# Designing a minibinder against GrdX

The target is the GrdX protein from unclassified Bacillota.

Target sequence: MEQRRRHYIVVTNNPLVAEKWPNEAQLVDGDPGCVFAAVRDLVHRGHRLLTHPLAGSVKPNESPYRSVIVTREPEPRIQPGIQPGAPRSAAPSADPAAAPGASVDLDSLRLIEAALSTLGKLVKTSGLRYARAGGRWLPPEVDQDYRLLDADLMESAVESLNDSRR

Starting binder: DKHEEYFKEVLKELKKNGELEDIVSIYHQLSDSFFFHVLRVVFYQIFGEALGAKAAKVLQKRFKKYIKEEYQ

This is the structural model for those sequences.
């Protein structure tokens, strides 16, 4: 049976999120930095952030899991069609690696770059470092707590996005 | 008693950077499951050990009372 696809994707390293949204999730193998890097690549291709990369976590520097929602397709309204005085989103010379013909949303880019910078500082200054085995040294119940928290926040964000049509 | 001391330490941690106020602002939308997991994660971040499920439920009940009393 063919179903209409949602207009967003969920970039995540959380297996519970990938299970819950199998048609929207892009599962990233790695730590939260890997998730943010994948989101940054999508922003350079013209996707916009629909959630803040650091939002929804009580202690973002300590969770091994991140989920970020972006537009599934580059939005046609990202194109400067109505406002010829092209604002921040029409700055094509910022990165020569940007996809040809795509317009990069500079607000999304600023947010994801700031999130990557913040994450790097927190990892360096926190006394809690994850082993390179992806945080498996955490007690299993705490690891499950982090997975469930991230999934619950994503459920709330997805419900808000789905409800916006009303 | 020890449960009240746990409550005070977790409350202090949640008040940092306005995190408690963020939780309260969406409190009616939070499931009991979400709040339970928040409290257990924060306890681990403070004490380095997993809080058992019975103690976590006691802590959650204490927080629900606090939020009702402070943020009616």

All structures and binding outcomes here are computer predictions, not measurements.

## 1. F34E+R40Q+V42L

Q: In binder helix 3, Phe34 rests against target Leu149, Asp152 and Leu153, Arg40 forms a salt bridge with target Asp145, and Val42 makes no consistent contact. How would you describe the predicted impact of F34E+R40Q+V42L on binding?

A: Strongly negative, most likely. The variant has no reliable pose, so the starting design remains the template, the best design so far. Putting a charge among leucines and removing a salt bridge could both hurt, but their effects cannot be separated here.

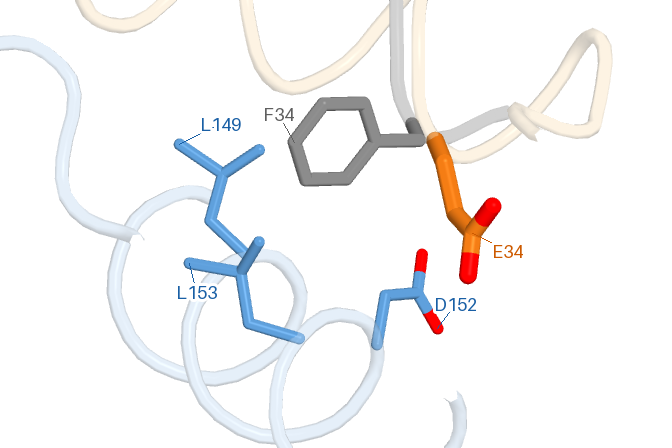
F34E overlaid on the earlier pose, with the old side chain gray, the new one orange, and target Leu149, Asp152 and Leu153 blue. Each close-up shows one of several predicted models, with close polar atoms joined by dashes; the text goes by what most predictions agree on, which may be fewer bonds.

## 2. F34Y

Q: Binder Phe34 lays its ring on target Leu149, Asp152 and Leu153. Is any binding benefit expected from F34Y?

A: None. It is a predicted liability, and the template stays. Tyr34 keeps target Leu149 and Asp152 but leaves Leu153. In the shifted pose, binder Gln29 and Leu30 reach that leucine, and binder Ile26 meets target Val58. The added hydroxyl may fit this largely nonpolar patch poorly.

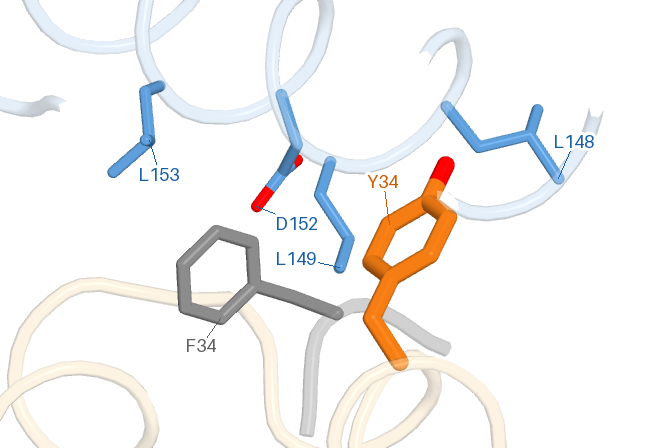
F34Y beside target Leu148, Leu149, Asp152 and Leu153.

## 3. H37K

Q: Binder His37, in helix 3, hydrogen-bonds to target Asp145 and lies against Leu148 and Leu149. How does predicted affinity change with H37K?

A: It falls sharply, no dependable pose emerges, and His37 stays. Lysine could pair with an aspartate, but its flexible chain probably cannot replace a compact ring that hydrogen-bonds while covering leucines.

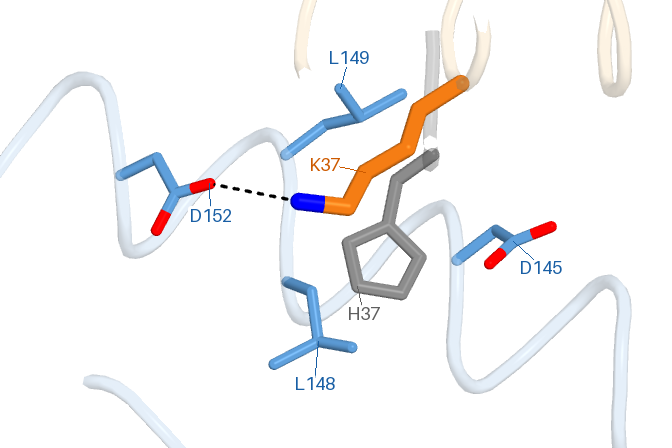
H37K with target Asp145, Leu148, Leu149 and Asp152.

## 4. F34W

Q: F34W enlarges the binder ring that touches target Leu149, Asp152 and Leu153. Is it tolerated without loss of predicted affinity?

A: No, predicted affinity drops steeply, and the template keeps Phe34. The variant cannot be placed with confidence, which suggests that tryptophan is too bulky for this spot.

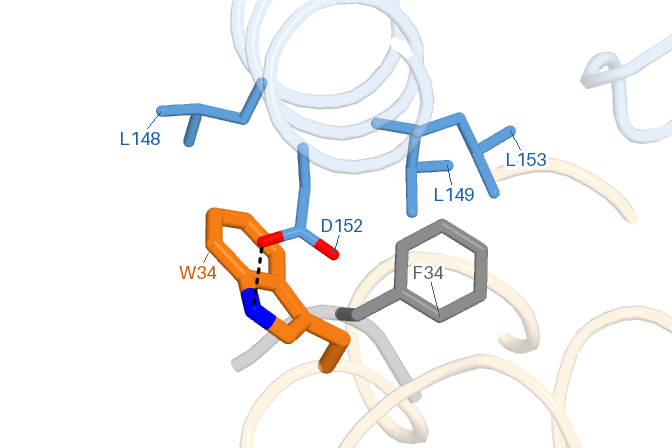
F34W against target Leu148, Leu149, Asp152 and Leu153.

## 5. Y44L

Q: Binder Tyr44, in helix 3, covers target Leu138, Pro139 and Val142. Before Y44L goes on an order sheet, is it expected to hurt binding?

A: Yes, predicted binding suffers badly, with no convincing pose, so Tyr44 stays. Leucine is hydrophobic, but it may lack the reach and flat face that let an aromatic ring lie against proline.

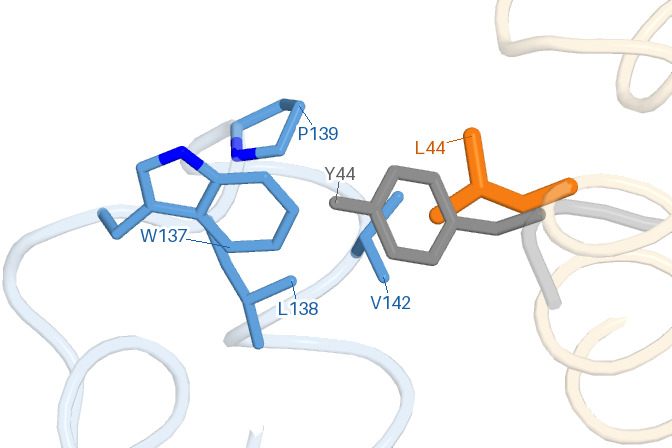
Y44L near target Trp137, Leu138, Pro139 and Val142.

## 6. E19I

Q: Binder Glu19, in helix 2, only grazes target Val58 and Lys59. What is the predicted impact of E19I on binding?

A: Very negative, most likely. The variant finds no reliable placement and is dropped. The faint contacts of Glu19 do not explain so large a loss.

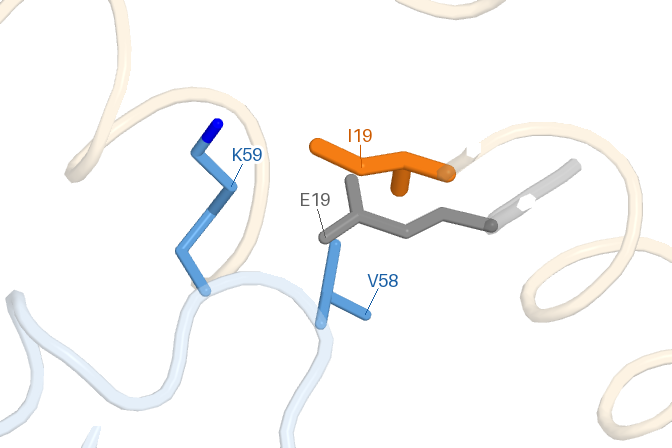
E19I overlaid on the earlier pose, beside target Val58 and Lys59.

## 7. E19Y

Q: E19Y replaces the same binder glutamate, at the fringe of target Val58 and Lys59, with an aromatic residue. Any predicted binding benefit?

A: Yes, a predicted benefit, and this variant becomes the template. Tyr19 lies against target Val58, Lys59 and Glu62 and hydrogen-bonds to Glu62. The pose shifts: binder Asp22 gains a salt bridge to target Lys59, binder Leu30 meets target Leu149 and Leu153, and binder His37 leaves target Leu148. A long ring with a polar tip plausibly suits this target loop, which mixes nonpolar and charged groups.

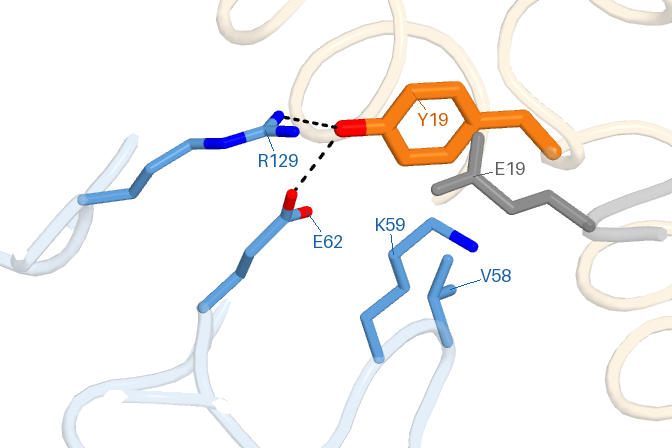
E19Y with the old binder overlaid on the new pose, near target Val58, Lys59, Glu62 and Arg129.

## 8. S31N+Y44M+E49M

Q: Binder Ser31, in a loop, hydrogen-bonds to target Asp152 through both backbone and side chain. Binder Tyr44 covers target Leu138, Pro139 and Val142, and binder Glu49, in helix 4, also touches that proline. How does predicted affinity respond to S31N+Y44M+E49M?

A: It plunges, leaving no trustworthy pose, and the template stands. Losing the ring may hurt, as it seems to in Y44L, but the other substitutions could contribute.

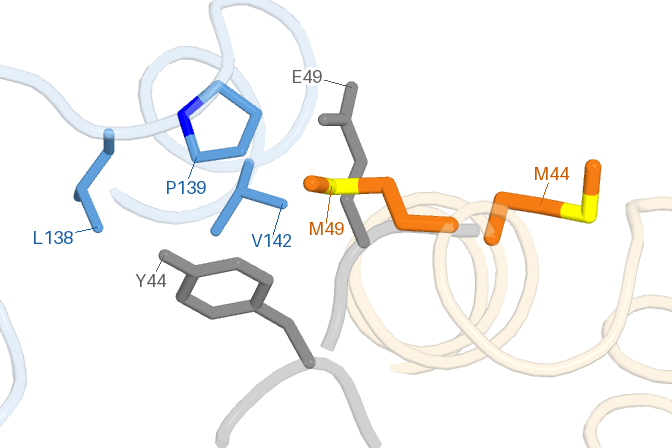
Y44M+E49M overlaid on the earlier pose, with target Leu138, Pro139 and Val142.

## 9. L30E+F34H+V38I

Q: Binder Leu30, in the loop, touches target Leu149, Asp152 and Leu153. Binder Phe34 now meets target Leu148, Leu149 and Asp152, and binder Val38 meets target Leu149. Does predicted affinity survive L30E+F34H+V38I?

A: No, the predicted loss is large, and the variant, lacking a clear pose, is discarded. The likely trouble is polar groups over the leucines and an acid near target Asp152, although no substitution is tested alone.

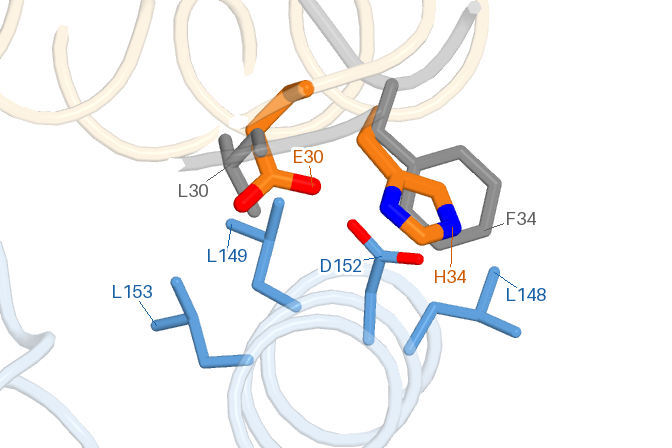
L30E+F34H overlaid on the earlier pose, with target Leu148, Leu149, Asp152 and Leu153.

## 10. Y19D+D22K+V41T

Q: Binder Tyr19 contacts target Val58, Lys59 and Glu62, while binder Asp22 touches target Val58 and pairs with Lys59. Binder Val41, in helix 3, sits on target Asp145, Tyr146 and Leu149. Is Y19D+D22K+V41T expected to hurt binding?

A: Yes, predicted binding suffers, and the template is kept. The binder adopts a different pose, with Asp19 on target Val58 and Thr41 on target Glu62. Binder Lys22 hydrogen-bonds to the backbone of target Ser57 and touches Leu153. Together, the lost ring, reversed charge and added hydroxyl probably undermine the earlier arrangement.

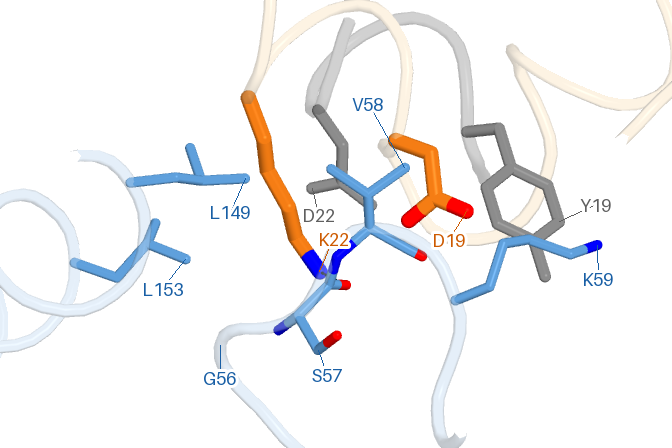
Y19D+D22K with the old binder overlaid on the new pose, near target Ser57, Val58, Lys59 and Leu153.

## 11. I26M+L30F+F34Y

Q: Binder Ile26, in helix 2, touches target Ser57 and Val58. Binder Leu30 and Phe34 share target Leu149 and Asp152, and reach Leu153 and Leu148 respectively. How would you describe the predicted impact of I26M+L30F+F34Y?

A: Positive, most likely, and all three substitutions enter the template. Met26 touches target Ser57, Phe30 adds target Val58 to the leucine's contacts, and Tyr34 keeps the old ring's partners. Binder Gln29 gains target Gly56 and binder His37 regains target Leu148, while binder Tyr19 loses target Glu62. Broader coverage by Phe30 may help, but the credit belongs to the set, which includes a substitution that was unfavorable alone in the starting design.

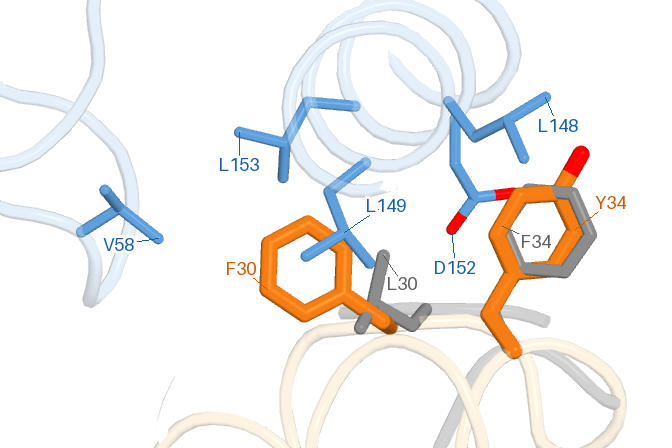
L30F+F34Y with target Val58, Leu148, Leu149, Asp152 and Leu153.

## 12. V38F+V41A+E49R

Q: Binder Val38 now just brushes target Leu149, and binder Val41 sits on target Asp145, Tyr146 and Leu149. Binder Glu49 touches target Pro139, near the like-charged Glu141. Any predicted benefit from V38F+V41A+E49R?

A: None. It is a severe predicted liability with no dependable pose, and the template stays. Arg49 should relieve the charge repulsion, but crowding by Phe38 or a gap left by Ala41 may outweigh that.

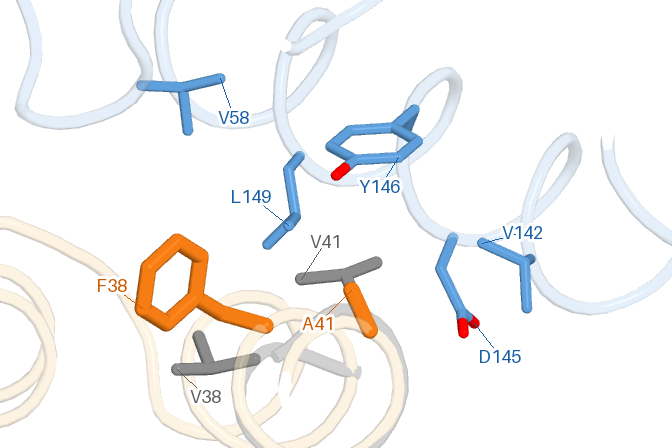
V38F+V41A overlaid on the earlier pose, with target Val58, Asp145, Tyr146 and Leu149.

## 13. Y34W

Q: Binder Tyr34 rests on target Leu148, Leu149 and Asp152. What happens to predicted affinity with Y34W?

A: It falls a long way, so the substitution is not kept. Trp34 gains a hydrogen bond to target Asp152 but loses Leu149, and binder His37 comes off target Leu148. The new bond apparently cannot repay the packing that the larger ring disrupts.

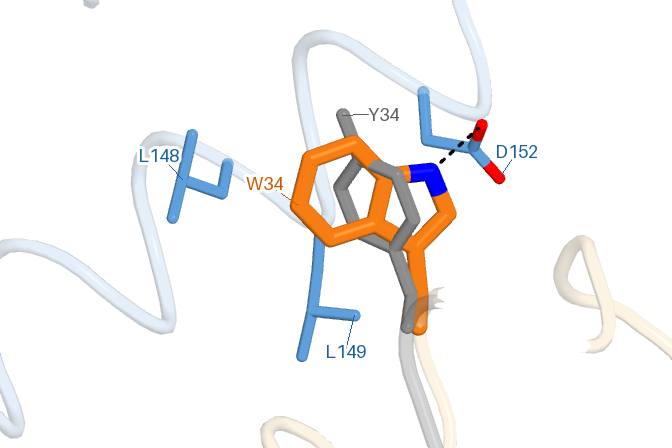
Y34W beside target Leu148, Leu149 and Asp152.

## 14. Y34L

Q: Y34L removes the binder ring lying on target Leu148, Leu149 and Asp152. Is it tolerated without loss of predicted affinity?

A: Yes, and predicted affinity even improves, making this the template. Leu34 keeps target Leu149 and Asp152 while giving up Leu148. A smaller nonpolar side chain probably settles more comfortably beside binder Phe30, so fit may matter more than reach.

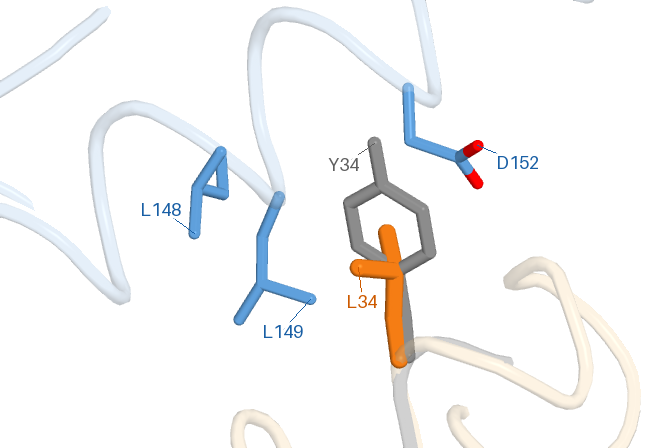
Y34L beside target Leu148, Leu149 and Asp152.

## 15. D22N+H37M+Y44F

Q: Binder Asp22 pairs with target Lys59, binder His37 hydrogen-bonds to target Asp145 and touches Leu148, and binder Tyr44 covers target Leu138, Pro139 and Val142. Before anyone orders D22N+H37M+Y44F, is it expected to hurt binding?

A: Yes, predicted binding suffers greatly, and the template stands. Asn22 only skims target Lys59, and Met37 keeps its packing without the hydrogen bond. Phe44 retains the ring's contacts and adds target Tyr130. Binder Ser31 also loses its bonds to target Asp152, and binder Arg40 leaves target Glu141. The lost polar bonds are the likeliest cause.

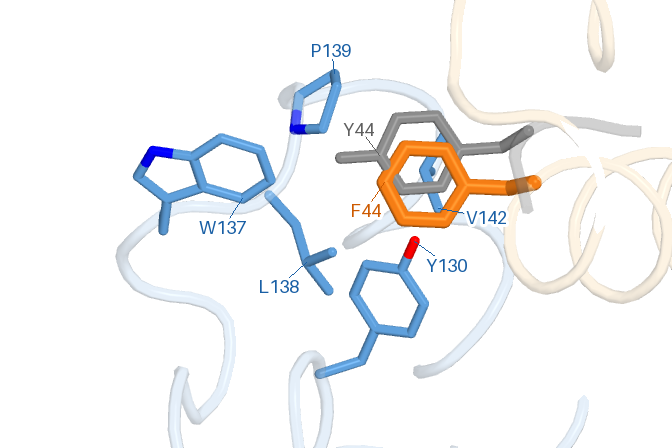
Y44F among target Tyr130, Trp137, Leu138, Pro139 and Val142.

## 16. R40Q

Q: Binder Arg40 lies against target Glu141 and forms a salt bridge with Asp145. What is the predicted impact of R40Q on binding?

A: Strongly negative, most likely. No reliable pose remains, and Arg40 is retained. This acidic stretch of the target seems to need a long, positively charged partner, and glutamine is shorter and neutral.

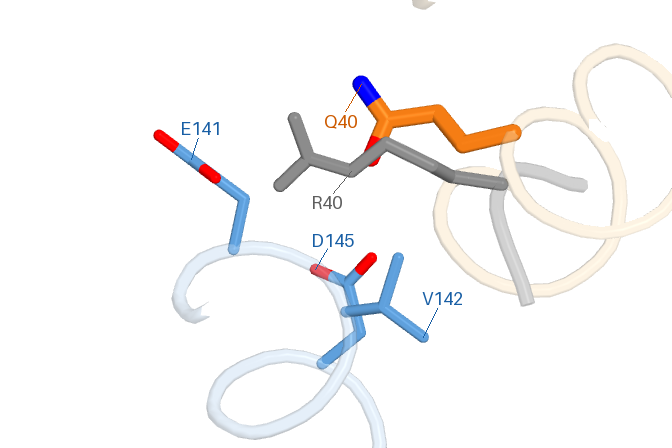
R40Q overlaid on the earlier pose, with target Glu141, Val142 and Asp145.

## 17. F30M+V41T+E49M

Q: Binder Phe30 covers target Leu149, Asp152 and Leu153, binder Val41 meets target Asp145, Tyr146 and Leu149, and binder Glu49 touches target Pro139. Is any binding benefit expected from F30M+V41T+E49M?

A: None. It is a major predicted liability and is set aside. The pose shifts, neither methionine holds a contact, and Thr41 loses target Leu149. Binder Gln29 leaves target Gly56 and Leu153, and binder Ser31 loses its backbone bond to target Asp152. Thinner nonpolar cover over the target leucines plausibly explains the decline.

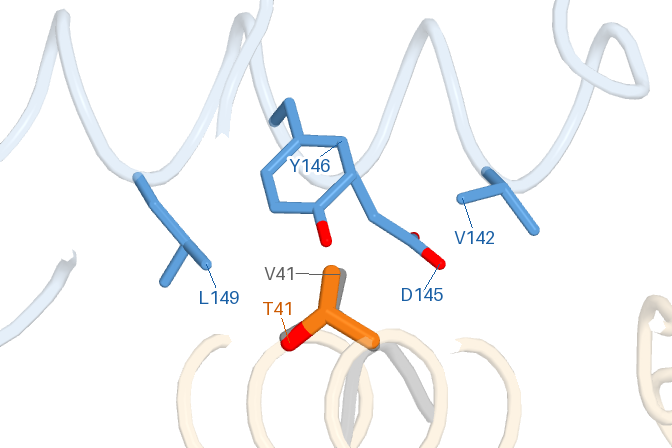
V41T with target Val142, Asp145, Tyr146 and Leu149.

## 18. Y19S+R40N+V41T

Q: In this template, binder Tyr19 again hydrogen-bonds to target Glu62. Binder Arg40 touches target Glu141 and pairs with Asp145, and binder Val41 sits on target Asp145, Tyr146 and Leu149. How does predicted affinity change with Y19S+R40N+V41T?

A: It falls steeply, with no credible pose, and the template is unchanged. Given R40Q, losing the arginine may be enough, though the other substitutions could add to the damage.

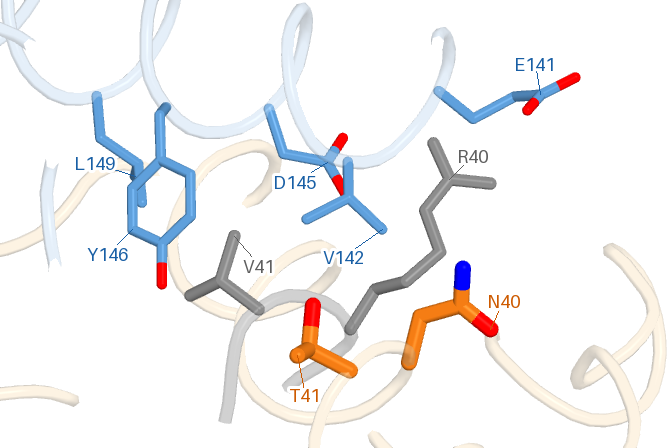
R40N+V41T overlaid on the earlier pose, with target Glu141, Asp145, Tyr146 and Leu149.

## The resulting design

Variant 14 is the best overall. It carries E19Y+I26M+L30F+F34L relative to the start, is predicted to bind far better, and has a confidently modelled interface.

Final sequence: DKHEEYFKEVLKELKKNGYLEDIVSMYHQFSDSLFFHVLRVVFYQIFGEALGAKAAKVLQKRFKKYIKEEYQ

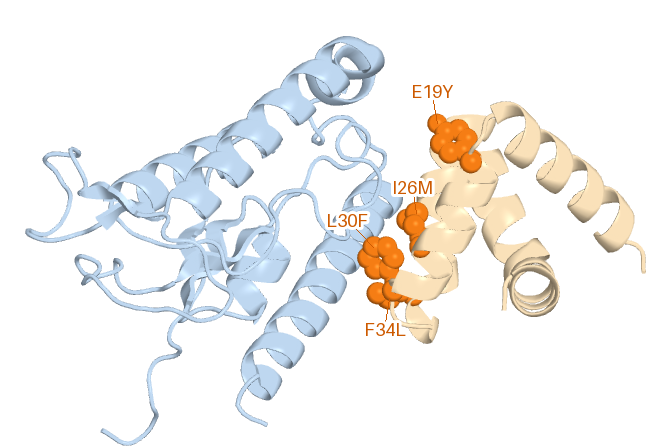
The whole final complex, with the target pale blue, the binder pale orange, and side chains that differ from the start as orange spheres.

## What GrdX wants from a binder

The predictions favor nonpolar cover over target Leu149 and Leu153, supplied by binder Phe30, Leu34 and Val41. At binder position 34, leucine beats tyrosine in the later template, and phenylalanine beats it in the starting design. An aromatic ring at binder position 44 is favored against target Leu138, Pro139 and Val142.

They also favor matched polar partners around that core. Binder His37 and Arg40 both engage target Asp145, and replacing either alone is very costly. Binder Tyr19, near target Glu62, improves predicted binding by itself. Binder Asp22 pairs with target Lys59 and binder Ser31 with target Asp152, though both are changed only in combinations. Binder Gln45 hydrogen-bonds to target Arg129 and Tyr146 but is never varied.

On the binder, the predictions argue against tryptophan at 34, lysine at 37, glutamine at 40, leucine at 44 and isoleucine at 19. With less certainty, they also discourage charged or polar side chains at positions 30, 34 and 41, which face the target's leucines.